Scientist: The target is an archaeal DUF3368 domain-containing protein: MQVLPDSSTIISLAKTGSLHLLKKTFAEVWITEEVEREVTFWNFSEVKEVKRSIGKWIKTLKVKTMNYREFDGLGPGEKSILSYGKGKNGVLLILDEIEARAVAESERISYTGTIGLIVFAHETRKVSKEEAIDIIKKLARSDFRMTVELYDWALERLK

The starting binder is a nanobody, numbered sequentially along its chain: EVQLVESGGGLVQAGGSLRLSCAASGRNLGRYFIGWFRQAPGKERTFVARIRLSNGRTYYADSVKGRFTISRDNAKNTVYLQMNSLKPEDTAIYYCAAVNKFYIVNRYEYWGQGTQVTVSS

Folding the sequences together gives this model.
């Protein structure tokens, strides 16, 4: 399974010391050139790990971003991963922004969010229950937006 | 944890109509997409339609657009597939399936046992 995380996912995992989750969970972790530009634009200390990982276990795709009307209002990174995923099998997008998720739904592109990714990593035995809960709690204490319903679902699923 | 029971299959003449029901049970059903899939003899299972239970948003395969309508009755925890203008190529076992909206959308986790639809020419 080829996974394409959005920039916000990569940054959120890096900020919580959890970027390794992607490497542990997926054989192939890809970012588009647009996502790469977005994650490397800033010079936060957390971004240093991302930069070191690009060209090693995070691979960069060259993607022709399509200007479909249904993509209006999305960021360049979101448009690029949706353009790649449209009409493909074996691709999983990681999207947390509500409008980007709605486009993936309408295009029937397989997607999950950052929390869904953590649950998947545990259910596929890539991380322990304790590690998964720890990452979720770190995200909940950060600027990551998580509803009570999503948090409760994740804890229930991890039991 | 979610259980799905299909009903309403049967024999119908081409051009006719049929309504399938998917009765869902379990906790927090509003967290789910429920979809219909079908499998003709000797063929792979294919997507027909789905509905997001929380907001009623619907999606259809191109082959059924304009003929089939998916809907919900949240009070009865039931999803319906209204099939109009039926064709012999619609003949299949129809499966109801569910996936949690927070998990991997398009990777259905719970499946019913199926209901046979046969469209005679």
């Amino acid at each position: 399974m080829q996974v394409l995380p959005d920039s916000s996912t990569i940054i959120s995992l890096a900020k919580t010391g959890s970027l390794h989750l992607l490497k542990k969970t997926f054989a192939e972790v890809w970012i588009t050139e647009e996502v790469e530009r977005e994650v490397t634009f800033w010079n936060f200390s957390e971004v240093k790990e991302v930069k070191r990982s690009i060209g090693k276990w995070i691979k960069t795709l060259k993607v022709k971003t399509m200007n479909y009307r249904e993509f209006d209002g999305l960021g360049p990174g979101e448009k690029s991963i949706l353009s790649y995923g449209k009409g493909k099998n074996g691709v999983l997008l990681i999207l947390d922004e509500i409008e980007a998720r709605a486009v993936a739904e309408s295009e029937r592109i397989s997607y999950t969010g950052t929390i869904g990714l953590i649950v998947f990593a545990h259910e596929t035995r890539k991380v322990s229950k304790e590690e998964a809960i720890d990452i979720i709690k770190k995200l909940a204490r950060s600027d990551f937006r998580m509803t009570v319903e999503l948090y409760d679902w994740a804890l229930e699923r991890l039991k | 944890e979610v259980q799905l029971v299909e009903s309403g299959g049967g024999l119908v003449q081409a051009g006719g109509s049929l309504r399938l029901s998917c009765a869902a049970s379990g906790r927090n059903l509003g967290r789910y997409f429920i979809g219909w899939f079908r499998q003709a003899p000797g063929k792979e299972r294919t997507f027909v339609a789905r509905i997001r239970l929380s907001n009623g948003r619907t999606y259809y395969a191109d082959s059924v657009k304009g003929r089939f309508t998916i809907s919900r009755d949240n009070a009865k925890n039931t999803v319906y597939l209204q099939m109009n203008s039926l064709k012999p190529e619609d003949t299949a076992i129809y499966y109801c399936a569910a996936v949690n909206k927070f998990y991997i959308v398009n990777r259905y986790e719970y499946w019913g046992q199926g209901t046979q639809v046969t469209v005679s020419s």

Where does it sit?

Colleague: On a mostly helical surface. Its CDR3 covers the target's F120, L150 and W153 and runs along the loop from R108 to T112, while CDR2 gathers around the target's E105. Every structure and binding effect we discuss is computed, not measured.

Scientist: Each step alters the template, our best design so far. Take V105F in CDR3. The valine rests against the target's Y111 and shares a backbone hydrogen bond with it.

Colleague: The predicted effect is strongly positive, and this becomes the template. Phenylalanine keeps those interactions and also reaches the target's E105 and R108. The broad ring probably covers surface that valine leaves open, outweighing small contact losses nearby.

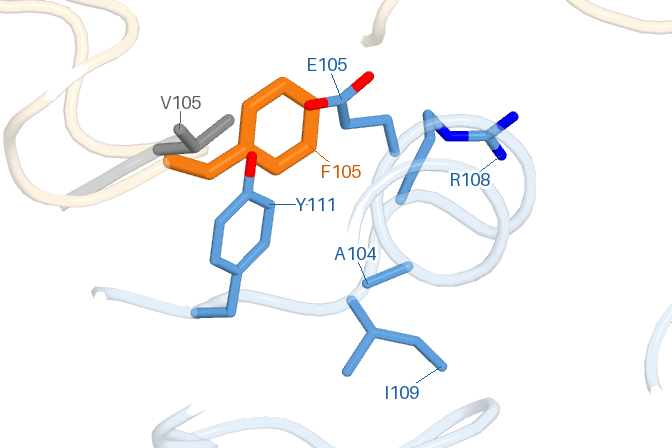
V105F beside target E105, R108 and Y111, with the old side chain gray, the new one orange and target residues blue. In every panel, a dashed line is a polar contact in that particular model; the discussion ignores those that don't recur across predictions.

Scientist: What about F105N, replacing the ring that lies against the target's E105, R108 and Y111?

Colleague: It is predicted to weaken binding. Asparagine hydrogen-bonds to the target's backbone at I109 and Y111 but leaves E105 and R108. Those bonds apparently cannot replace the ring's coverage.

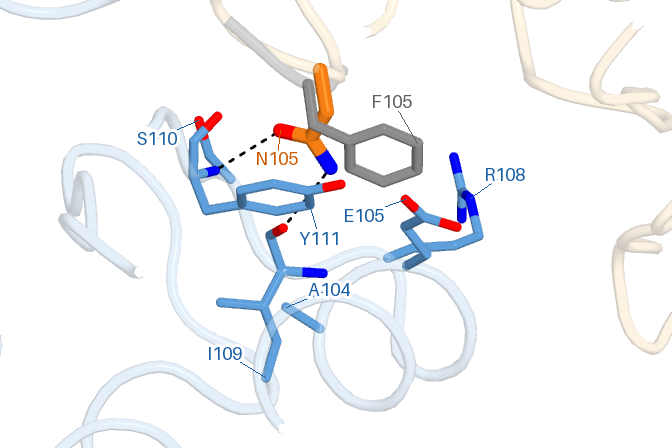
F105N with target E105, R108, I109 and Y111.

Scientist: In CDR1, R31 forms salt bridges with the target's E149 and E156 and leans on W153. What does R31E do?

Colleague: The predicted effect is positive, so the template takes it. The glutamate only grazes E149 and W153, and the bridges are gone. Exposed salt bridges can be worth little, but the contacts don't explain this gain.

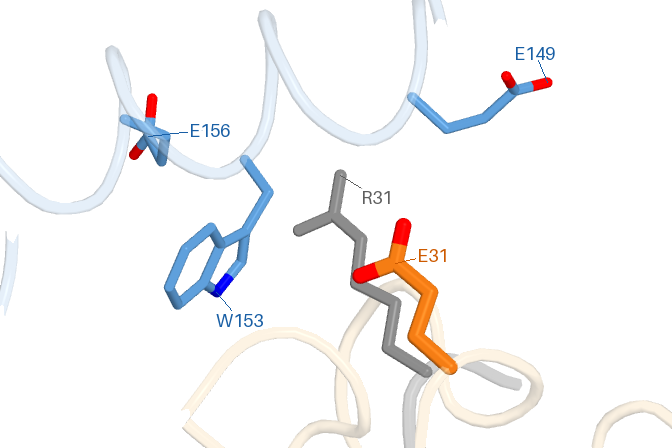
R31E near target E149, W153 and E156.

Scientist: And F102L? That CDR3 ring sits against the target's E149, L150 and W153.

Colleague: Predicted binding weakens. Leucine touches the same residues, so the difference may lie in fit: a flat ring offers tryptophan more surface than a branched chain does.

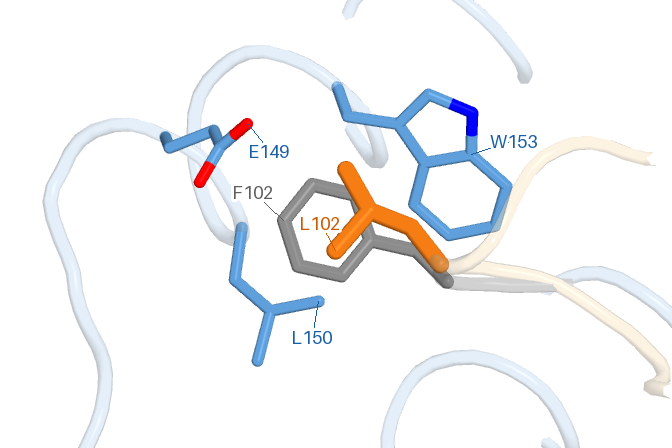
F102L against target E149, L150 and W153.

Scientist: I104P changes a CDR3 isoleucine that touches the target's F120.

Colleague: The predicted effect is strongly negative. No reliable bound arrangement emerges, so I can't describe new contacts. Proline restricts the backbone and lacks an amide hydrogen, which may distort this stretch of CDR3.

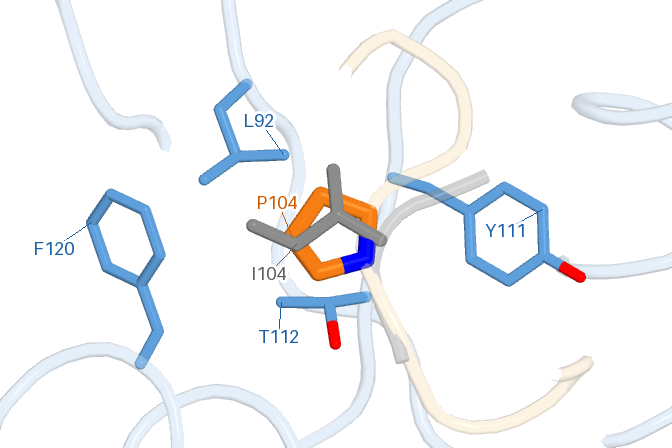
I104P with target L92, Y111, T112 and F120.

Scientist: Y59 in CDR2 hydrogen-bonds to the target's E105 and lies against it and S106. How does Y59K fare?

Colleague: It is expected to weaken binding. Lysine bonds to the backbone of S106 and forms no salt bridge with E105. The tyrosine's hold on that glutamate seems to go unreplaced.

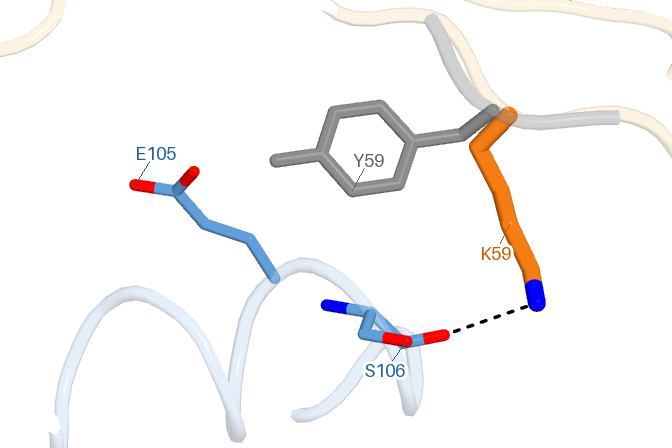
Y59K near target E105 and S106.

Scientist: F105V restores valine where the binder's ring meets the target's E105, R108 and Y111.

Colleague: Here the predicted effect is negative. Valine retains only Y111, including the backbone bond, which suggests the ring's reach still matters with R31E present.

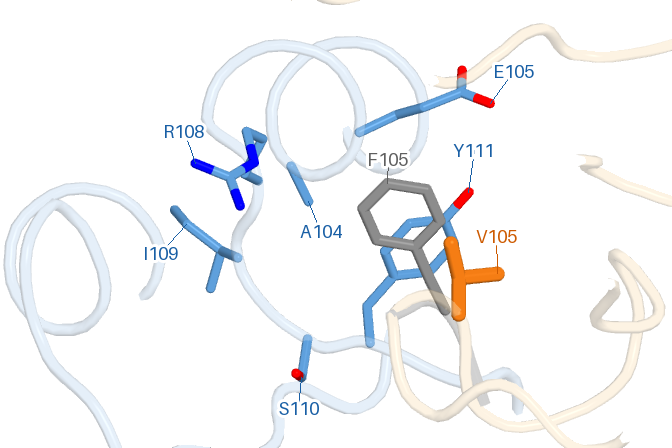
F105V beside target E105, R108 and Y111.

Scientist: What about K101E in CDR3? The lysine hardly meets the target, just brushing R101.

Colleague: That is predicted to strengthen binding, and it joins the template. Glutamate stays just as peripheral, while the binder's F105 gains contact with the target's I109. A negative charge may suit the neighborhood of R101 better, though no salt bridge appears.

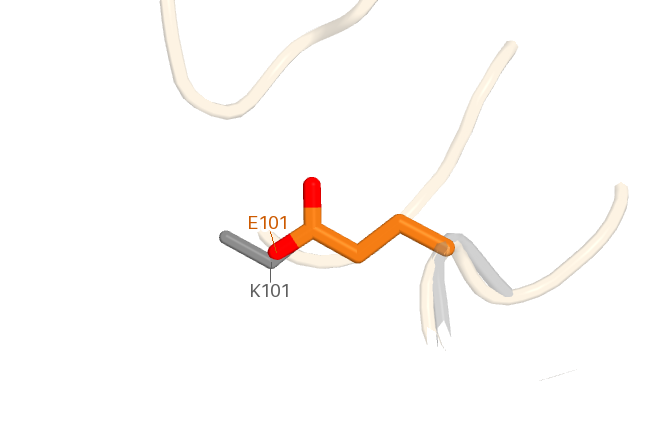
K101E, with no target residue close enough to be drawn.

Scientist: On this template, what does F102L do to the ring facing the target's E149, L150 and W153?

Colleague: The predicted effect is again negative. Leucine keeps L150 and W153 but now loses E149, consistent with a smaller side chain covering the patch less well.

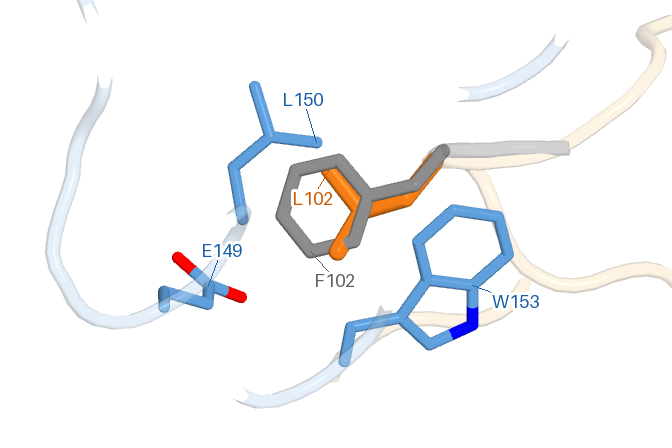
F102L with target E149, L150 and W153.

Scientist: F33Y adds a hydroxyl to a CDR1 ring resting on the target's E105.

Colleague: Binding is predicted to weaken. Tyrosine keeps the contact and adds a hydrogen bond to E105. Stripping water from the hydroxyl may cost more than the bond returns, but the contacts alone don't account for it.

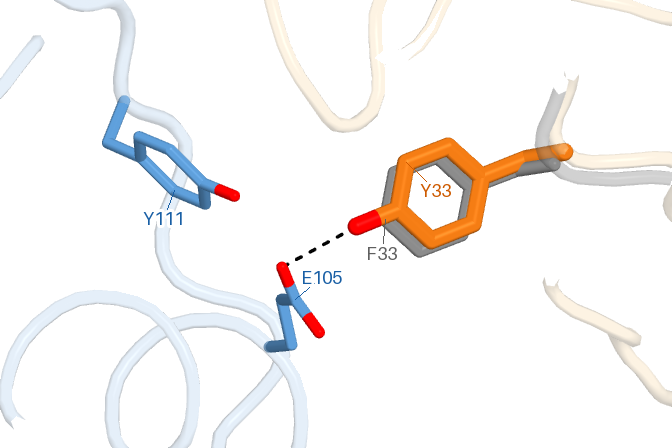
F33Y near target E105 and Y111.

Scientist: And F105L? The binder's phenylalanine now spans the target's E105, R108, I109 and Y111.

Colleague: Its predicted effect is negative. Leucine holds E105 and Y111 and adds a backbone bond to S110, but loses R108 and I109. Being hydrophobic seems insufficient without the ring's breadth.

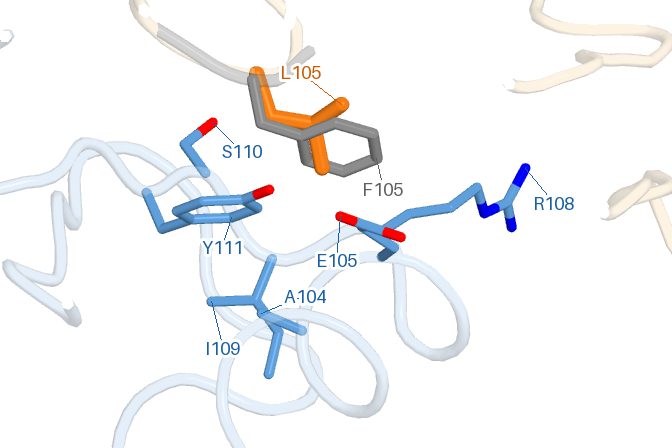
F105L with target E105, R108, I109, S110 and Y111.

Scientist: R107Y replaces a CDR3 arginine that only skims the target's F120.

Colleague: Predicted binding is essentially unchanged, so the template stays. Tyrosine settles against the target's M1, a contact that presumably adds little.

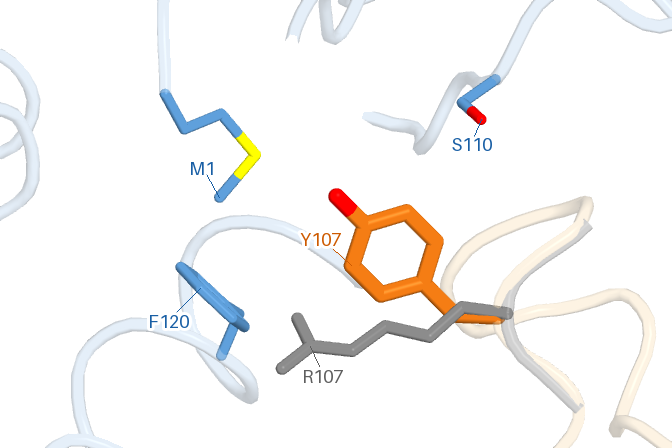
R107Y near target M1, S110 and F120.

Scientist: How about F33L, removing the binder's ring from the target's E105?

Colleague: The change is predicted to weaken binding. Leucine makes no lasting contact with the target. Together with the tyrosine result, this suggests a plain aromatic ring fits best.

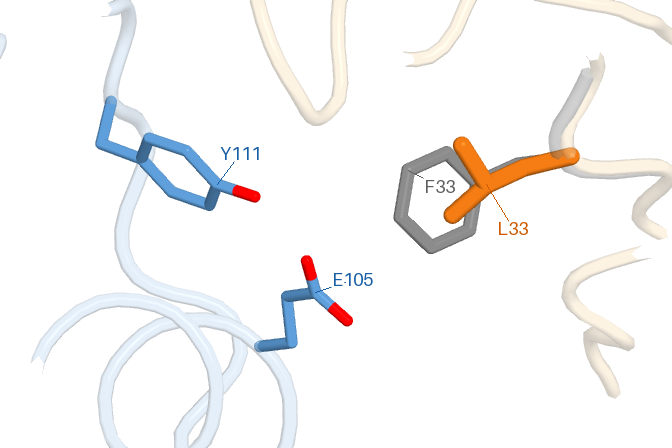
F33L near target E105 and Y111.

Scientist: Y59V removes the binder's tyrosine, which bonds to the target's E105 and touches S106.

Colleague: The predicted effect is neutral, and it isn't adopted. Valine scarcely reaches either residue, but the binder's R57 forms a salt bridge with E105. That may compensate, and it doesn't appear with lysine.

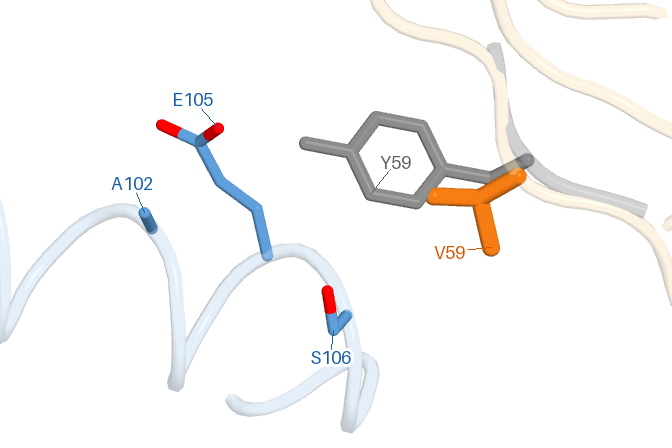
Y59V with target A102, E105 and S106.

Scientist: F102D puts an acid in place of the binder's ring on the target's E149, L150 and W153.

Colleague: It is predicted to weaken binding sharply. Aspartate still touches L150 and W153, but it probably brings a charge onto nonpolar surface, close to the like-charged E149.

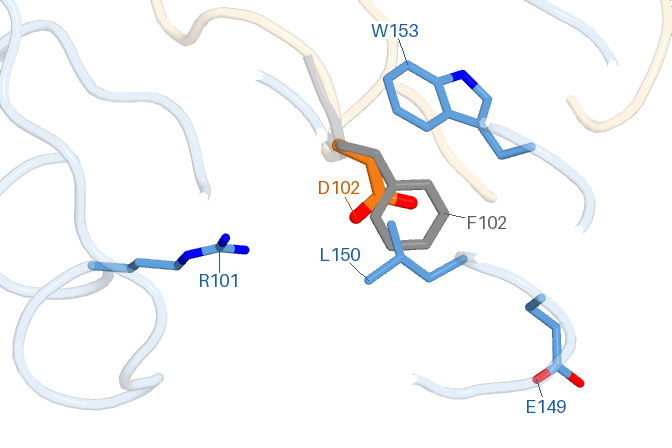
F102D against target E149, L150 and W153.

Scientist: What of Y59N, at the same tyrosine that holds the target's E105 and S106?

Colleague: Predicted binding hardly moves, and the template stands. Asparagine has only glancing contact with the target's E105, S106 and R108. The binder's R57 again bridges to E105, supporting the idea of compensation.

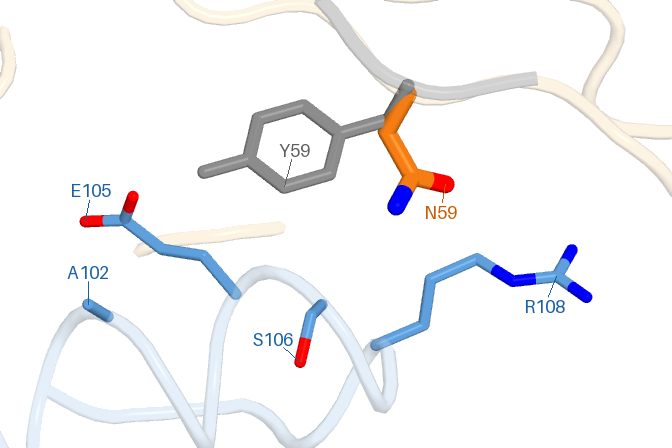
Y59N near target E105, S106 and R108.

Scientist: And R57G? In the template, this CDR2 arginine merely grazes the target's A102.

Colleague: The predicted effect is negligible, so it isn't kept. Glycine has no stable target contact, and the binder's Y59 shifts from the target's E105 toward R108 and the backbone of S106. This edge seems to tolerate several arrangements.

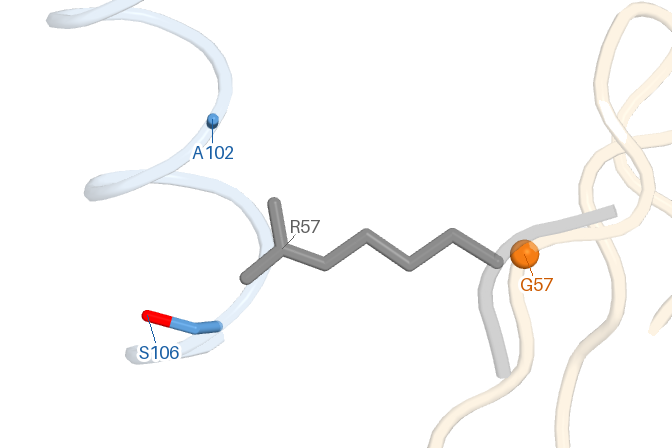
R57G near target A102 and S106.

Scientist: Which design comes out best overall?

Colleague: R31E/K101E/V105F, with a confidently modelled interface and far stronger predicted binding than the start: EVQLVESGGGLVQAGGSLRLSCAASGRNLGEYFIGWFRQAPGKERTFVARIRLSNGRTYYADSVKGRFTISRDNAKNTVYLQMNSLKPEDTAIYYCAAVNEFYIFNRYEYWGQGTQVTVSS

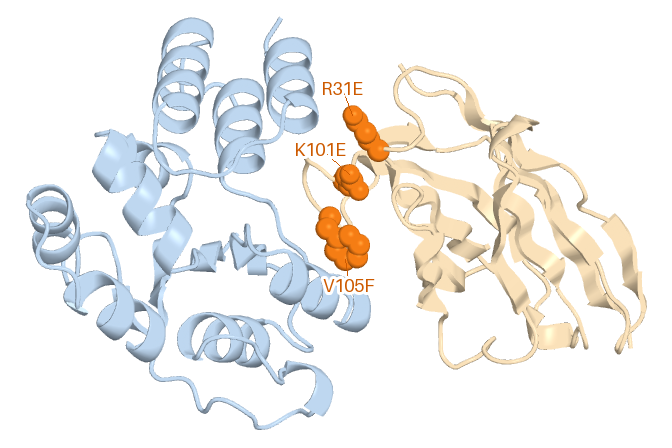
The whole final complex, target pale blue and binder pale orange, with side chains that differ from the start as orange spheres.

Scientist: So what does this target want from a binder?

Colleague: The predictions favor aromatic CDR3 side chains: F102 against the target's L150 and W153, and F105 across its E105, R108, I109 and Y111, with a backbone bond to Y111. Between them, the binder's Y103 contacts the target's V119, F120, W153 and R157 and bonds to E123, though no step tests it. The hydrophobic I104 also meets F120.

Around the target's E105, they favor the binder's F33, alongside the untested R50 and R52. Glutamate is preferred to the original basic residues at binder positions 31 and 101, for uncertain reasons, while 57, 59 and 107 allow some variation.

They argue against smaller side chains at binder positions 102 and 105, especially aspartate at 102, and against proline at 104, lysine at 59, and tyrosine or leucine at 33. An added hydrogen bond alone is no assurance of better predicted binding.